Replacing residues in a minibinder against a PIN domain protein

The starting design is a helical minibinder of 82 residues, modelled against a PIN domain-containing protein from Pseudomonadota.

Target sequence: MNEGPRLIVLDTNVVLDILHFDEALTRPLRTALETGILHGAVSEATFGEWTRVLTYPVFRLSPAHQAERSATYRAWCDFFTPPAVTGVARCRDRDDQKFLDLAAGLSIPLVSKDRAVLKLRRRRHPQPLIFSPLDACAWLAGGS

Starting design: DLEEILEQLKEFAESEEGSSSPVQMLLNQLKKFLREQAEKAAKGASEEELKKEQKEYKKQMKKFMKEHKEDFKDFLELLEQQ

Backbone model:
Amino acid sequence: MNEGPRLIVLDTNVVLDILHFDEALTRPLRTALETGILHGAVSEATFGEWTRVLTYPVFRLSPAHQAERSATYRAWCDFFTPPAVTGVARCRDRDDQKFLDLAAGLSIPLVSKDRAVLKLRRRRHPQPLIFSPLDACAWLAGGS
Amino acid sequence: DLEEILEQLKEFAESEEGSSSPVQMLLNQLKKFLREQAEKAAKGASEEELKKEQKEYKKQMKKFMKEHKEDFKDFLELLEQQ
Repeated sequence: MNEGPRLIVLDTNVVLDILHFDEALTRPLRTALETGILHGAVSEATFGEWTRVLTYPVFRLSPAHQAERSATYRAWCDFFTPPAVTGVARCRDRDDQKFLDLAAGLSIPLVSKDRAVLKLRRRRHPQPLIFSPLDACAWLAGGS
Repeated sequence: DLEEILEQLKEFAESEEGSSSPVQMLLNQLKKFLREQAEKAAKGASEEELKKEQKEYKKQMKKFMKEHKEDFKDFLELLEQQ
């Protein structure tokens, strides 16, 4: 019997889809986070990226809205110091490596929209397990 | 103008050079901005008000692209040629 929420690492673009762009494809993920069935796993570095991205002028978010979205995601997350790990898939985009490292260190899936990250699924038995948002929704529905 | 930039940004995002997180962020945000502009126009916002907002938004986009220049360098070159 599984006690407590399932954990997953979400890259920043997936979090934006859920909390800023309100993308229909990610709605099952949002519902799971809101109900506590799913928690986001973050480190100081990955959560820090979320809060920094919220300040980008192109998103046109007031300080109040920035704080609201930061608090919402914080409430959905558990914080971790990334465990040391070897054999982690390496991504050409250095900004994305912290998500891969965190997910691999915790032995939990990473959800990403980034083509360079998704390409790593071609590796035999990649570490971490990498989901597109669609894959993540199927994973939630199947309990697997 | 922004509609043209949207189409060019969509094409760039499909290329190898445009496959990065900042490119996706800007593409999705530009789509959102233009949708909101269309809604304002439908609710009676003046063309002068909309053009002023779009001019300011273009400045914000350019600043974002310069702050992420490694991700946008080929795209910025494309825009300069026009």

The binder's second helix lays Met25 and Gln29 against a largely nonpolar target surface that includes Phe21, Val58 and Phe59. Its third helix covers the target's Tyr56, Pro57, Val58 and Arg60, while the end of its first helix meets the target's Arg115. All structures and changes in binding here come from computation, not measurement. Each mutant is compared with the reference, the best design so far.

By the model's reckoning, the mutant combining E16Y, Q29K and Q60I is a far weaker binder than the starting design. It cannot be placed reliably on the target. Gln29 had hydrogen-bonded to the target's His20 and Val58 backbone, and a charged lysine may suit that enclosed site poorly, but the three replacements cannot be judged separately.

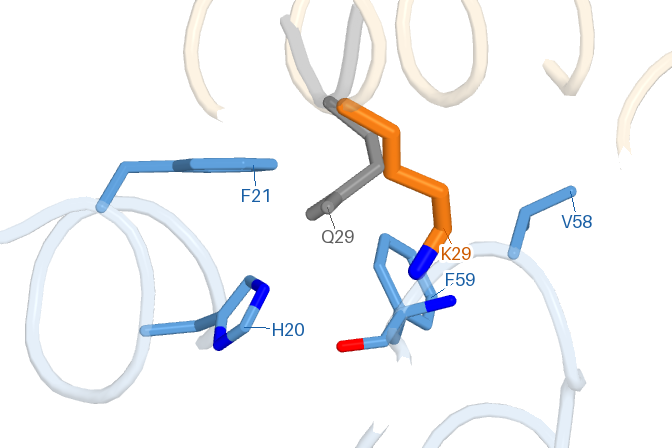
Q29K laid onto the earlier pose, with the old side chain in gray, the new one in orange, and the target's His20, Phe21, Val58 and Phe59 in blue. These views use one predicted model apiece and draw its polar contacts as dashes; the description keeps to bonds found in a majority of the models.

The predicted effect of L78I is that binding gets neither stronger nor weaker. This position in the fourth helix makes no lasting contact with the target as either leucine or isoleucine.

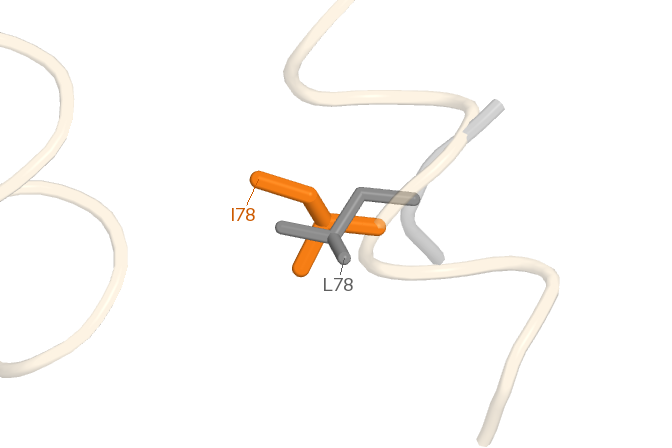
L78I, with no target residue near enough to draw.

If L26M is made, the binder is expected to bind about equally well. Both nonpolar side chains rest on the target's Val58. New contacts elsewhere, from binder Met25 to target Tyr56 and binder Gln60 to target Arg60, bring no evident benefit.

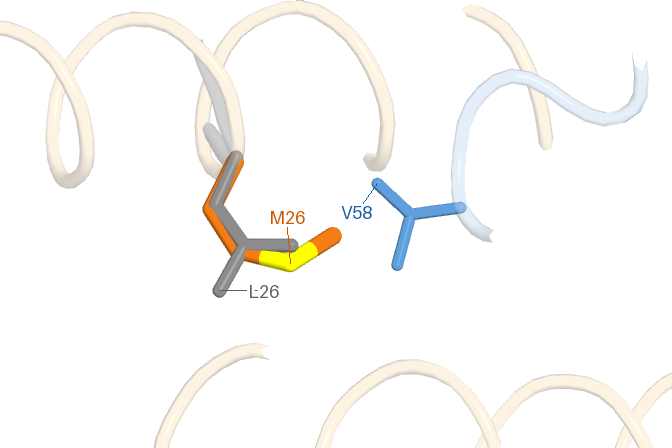
L26M beside the target's Val58.

The mutant with E14T, S15N and Q60N is computed to be a far weaker binder than the reference. Before the change, the backbone of Ser15 hydrogen-bonds to the target's Arg115, Glu14 grazes that arginine, and Gln60 lies on the target's Pro57. Afterwards there is no dependable pose to show which replacement does the harm.

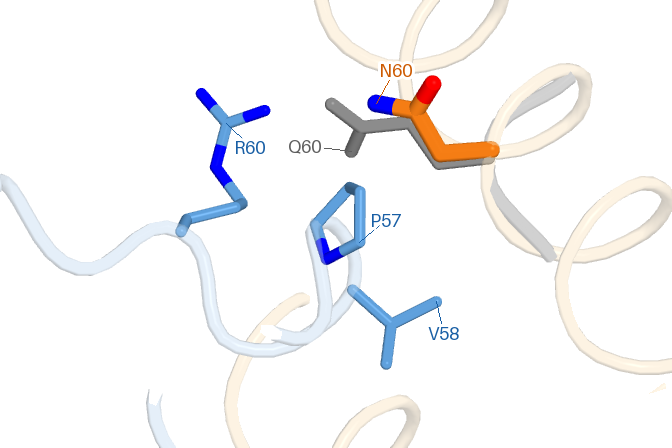
Q60N laid onto the earlier pose, near the target's Pro57, Val58 and Arg60.

The predicted effect of G18D is much weaker binding. Gly18, in the loop after the first helix, only brushes the target's Arg115, yet the mutant has no convincing placement. The loop may need glycine's backbone freedom, or the new carboxylate may be repelled by the target's nearby Asp93, Asp96 and Asp114.

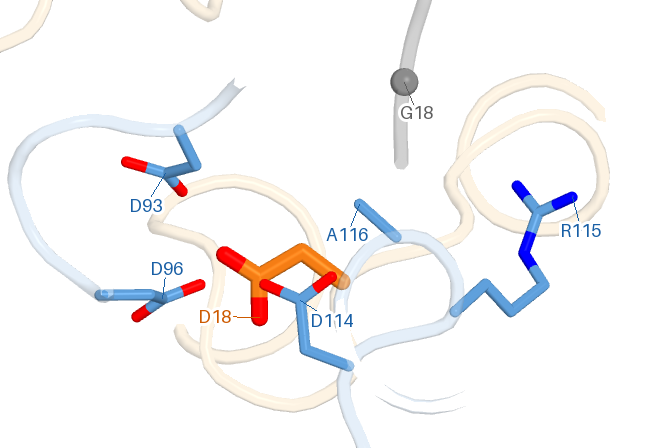
G18D laid onto the earlier pose, near the target's Asp93, Asp96, Asp114, Arg115 and Ala116.

With Q24S, the binder is predicted to bind about as well as before. Gln24, early in the second helix, just reaches the target's Asn13, and serine makes similarly faint contact with Asn13 and Lys113, so little seems to be at stake.

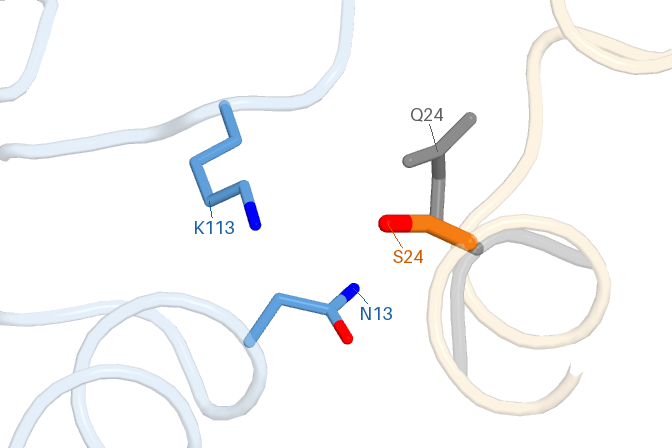
Q24S beside the target's Asn13 and Lys113.

By the model's reckoning, the A13G mutant is about as good a binder as the reference. Residue 13 hydrogen-bonds to the target's Arg115 through its backbone, and that bond survives the loss of the methyl group.

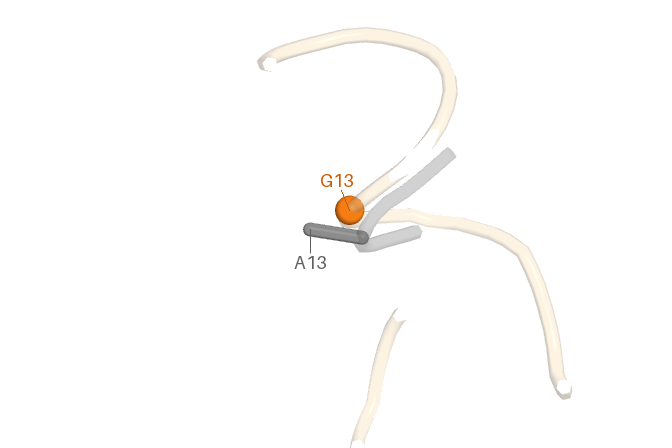
A13G, with no target residue close enough to be shown.

The predicted effect of Q60L is much stronger binding. In the third helix, glutamine lies against the target's Pro57, whereas leucine lies against both Pro57 and Arg60. A proline ring and the carbon stem of an arginine offer nonpolar surface, which probably suits leucine better than an amide. The binder's Tyr57 also gains a hydrogen bond to the target's Val58 backbone. This mutant becomes the reference.

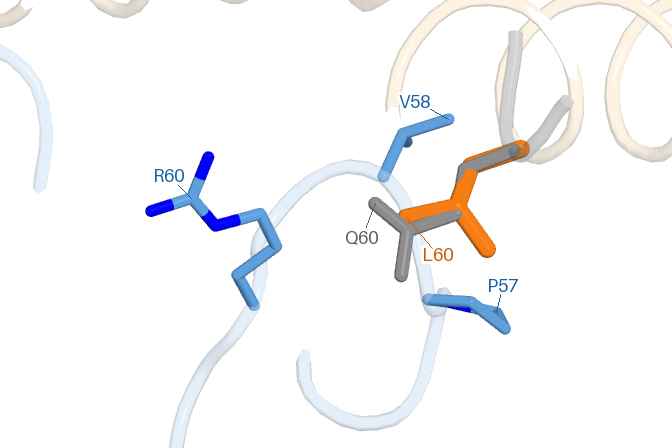
Q60L beside the target's Pro57, Val58 and Arg60.

If D1G is made, the binder is expected to bind equally well. Neither residue engages the target steadily from this end of the chain.

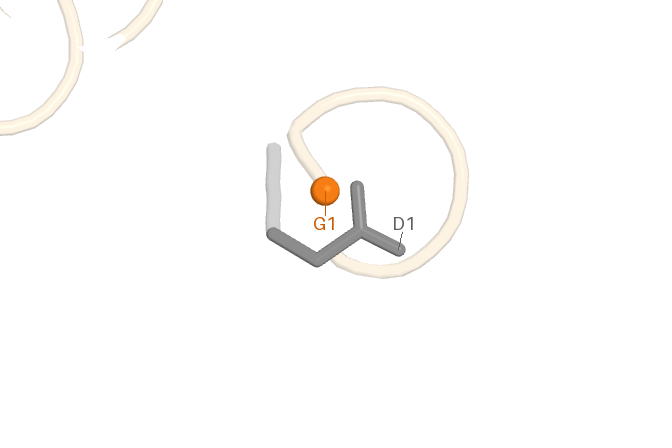
D1G, with no target residue within drawing range.

The model rates the F64W mutant a far weaker binder than the reference. Tryptophan meets the target's Tyr56 and Val58 just as phenylalanine does. However, the binder's Gln29 and Tyr57 lose their hydrogen bonds to the Val58 backbone, and its Leu26 loses touch with Val58. The larger ring may wedge this region apart, at a cost that a new bond from binder Lys32 to the target's His20 backbone does not repay.

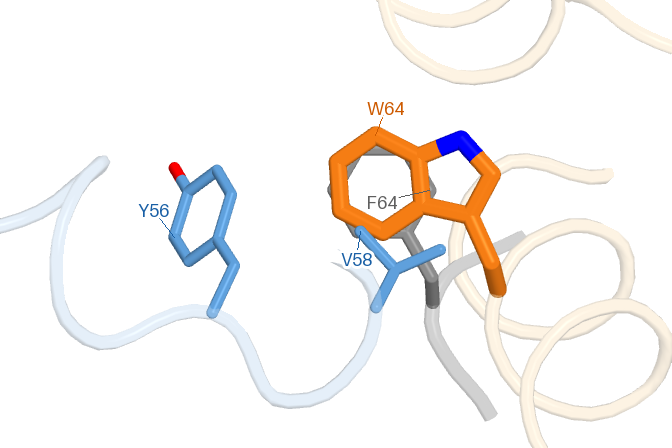
F64W beside the target's Tyr56 and Val58.

E53D is expected to leave binding neither stronger nor weaker. Neither acid holds a target contact from this spot in the third helix. The binder's Leu26 slips off the target's Val58 with no apparent penalty, suggesting that this contact is dispensable.

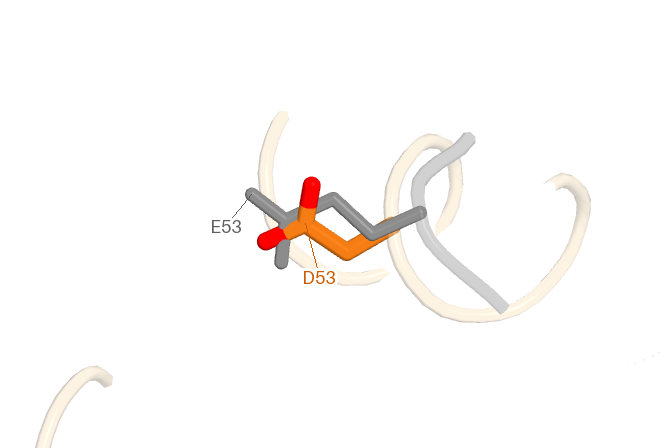
E53D, with no target residue near enough to appear.

If K32F is made, the binder is predicted to bind better. Lys32, in the second helix, lies along the target's His20 and Phe21, while phenylalanine settles on Phe21, where ring against ring is plausibly a better match than a flexible, charged chain. Elsewhere, binder Gln24 closes on target Asn13, although binder Met25 and Leu26 lose contact with target Phe59 and Val58, respectively. K32F joins Q60L in the reference.

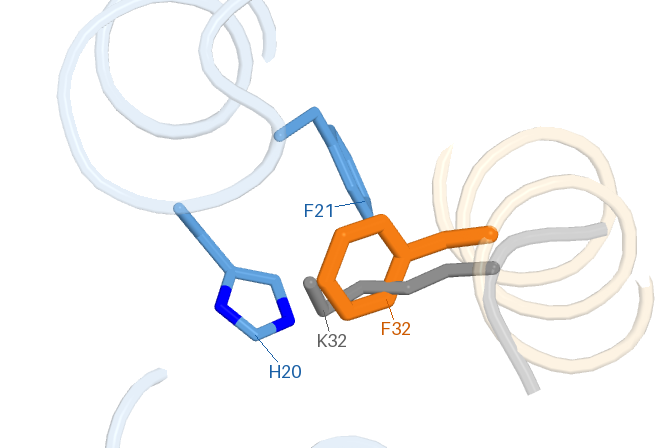
K32F beside the target's His20 and Phe21.

Made on this new background, the E53D mutant is computed to be about as good a binder as the reference. Asp53 now forms a salt bridge with the target's Arg60, which Glu53 does not, but the binder's Glu36 loses its own bridge to that arginine. One partner seems simply to displace another.

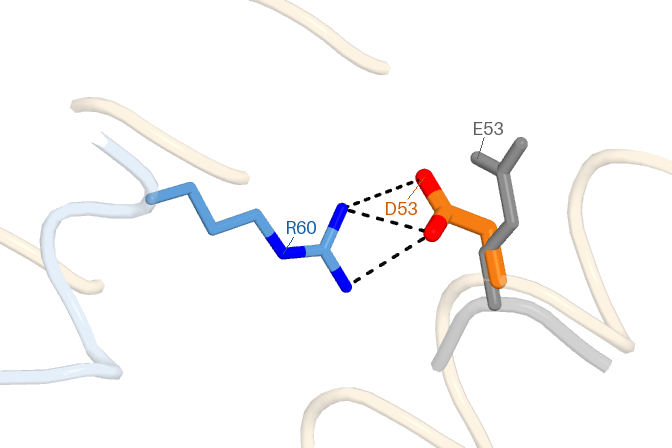
E53D beside the target's Arg60.

The computed effect of F64M is weaker binding. Methionine keeps the contacts with the target's Tyr56 and Val58 and adds Pro57, while the binder's Ser21 and Met25 rearrange their contacts around the target's Asn13. The contacts alone do not explain the loss. Taken with F64W, it suggests that this site prefers a rigid ring of phenylalanine's size.

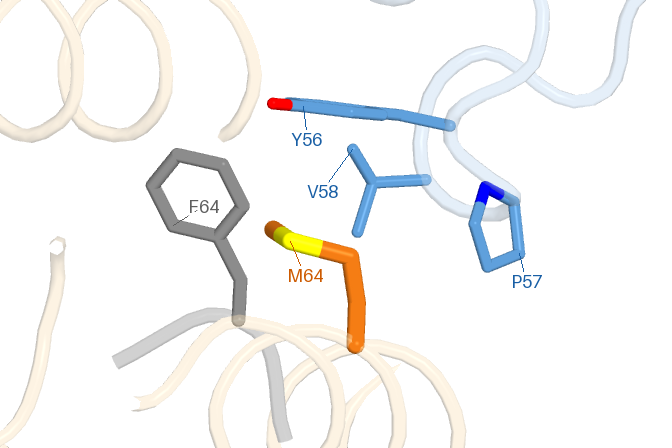
F64M beside the target's Tyr56, Pro57 and Val58.

If S15T, S19E and E53D are made together, the binder is expected to bind about equally well. Glu19 trades serine's hydrogen bond to the target's Ala116 backbone for salt bridges with Arg115 and Lys119. Thr15 skims Arg115, where Ser15 had no stable contact in this reference, and Asp53 again takes the target's Arg60 from binder Glu36.

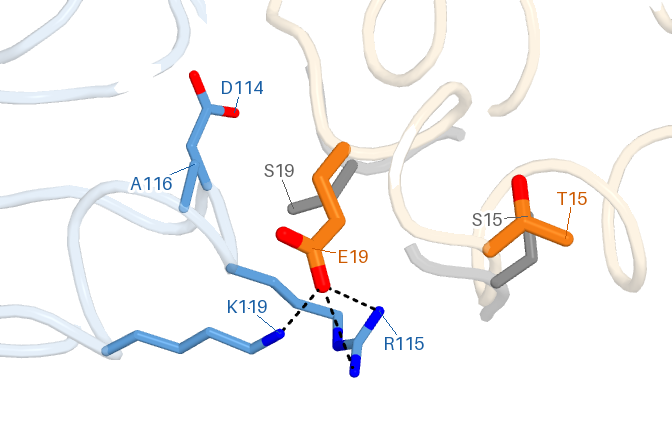
S19E and S15T near the target's Asp114, Arg115, Ala116 and Lys119.

By the model's reckoning, the mutant with S19E alone is about as good a binder as the reference. Glutamate again gives up the backbone bond and pairs with the target's Arg115 and Lys119, while binder Glu16 loses its salt bridge to target Arg92. Those losses, and the cost of stripping water from charged groups, may cancel the gain.

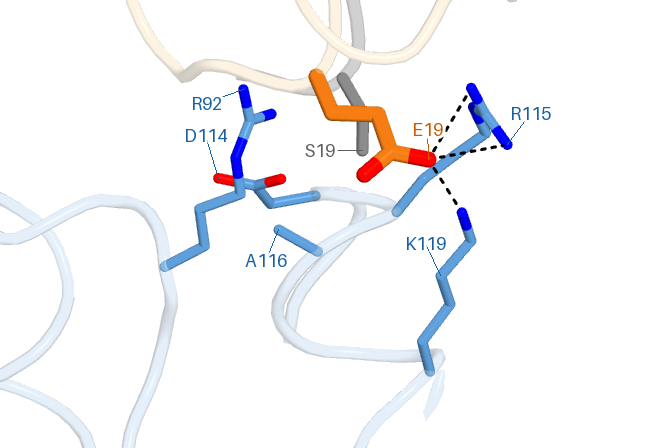
S19E near the target's Arg92, Asp114, Arg115, Ala116 and Lys119.

When S19E, Q24L and Y57F are combined, the predicted effect is stronger binding. In place of serine's hydrogen bond, Glu19 bridges to the target's Arg92 as well as Arg115 and Lys119. Leu24 keeps glutamine's contact with the target's Asn13 and extends to Lys113. Phe57 gives up tyrosine's bond to the target's Val58 backbone but still lies against Val58 and Arg60. Binder Met25 and Leu60 gain contact with target Phe59 and Val58, respectively, though binder Lys40 comes near the similarly charged Arg60. Since S19E alone makes no clear difference, the nonpolar replacements probably contribute, but neither is tested separately. All three pass into the reference.

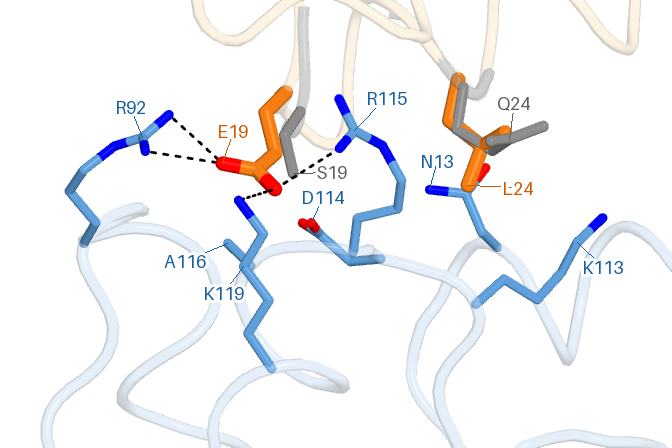
S19E and Q24L near the target's Asn13, Arg92, Lys113, Arg115 and Lys119.

With E14S, the binder is predicted to bind about equally well. In this reference, residue 14 hydrogen-bonds to the target's Arg115 through its backbone, and serine does the same.

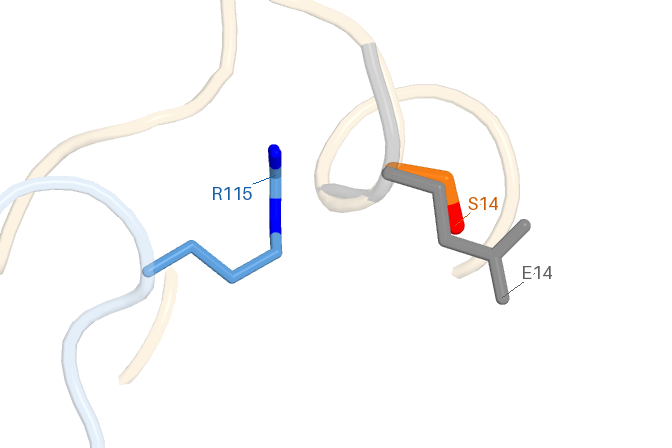
E14S beside the target's Arg115.

The best design overall carries S19E, Q24L, K32F, Y57F and Q60L. It has a confidently modelled interface and is predicted to bind far better than the starting design.

Final sequence: DLEEILEQLKEFAESEEGESSPVLMLLNQLKFFLREQAEKAAKGASEEELKKEQKEFKKLMKKFMKEHKEDFKDFLELLEQQ

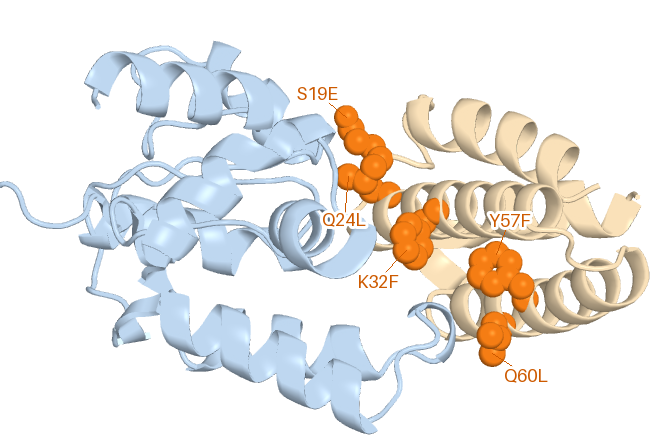
The final complex, with the target in pale blue, the binder in pale orange, and the side chains that differ from the start as orange spheres.

The predictions favor a binder that covers the target's stretch from Tyr56 to Arg60 with well-fitted nonpolar side chains, above all leucine at binder position 60 and phenylalanine at 64. They also favor phenylalanine at 32, against the target's Phe21. The binder's Met25 and Gln29 sit between these patches, with Gln29 supplying hydrogen bonds. Glutamate at 19, facing the target's Arg92, Arg115 and Lys119, is favored in company with leucine at 24 and phenylalanine at 57.

The predictions argue against a bulkier or more flexible side chain at 64 and against aspartate in place of Gly18. Lysine at 29 is suspect, though it appears only in combination. They offer little reward for changing residues that lie away from the target or touch it through the backbone, or for adding a salt bridge at the expense of another.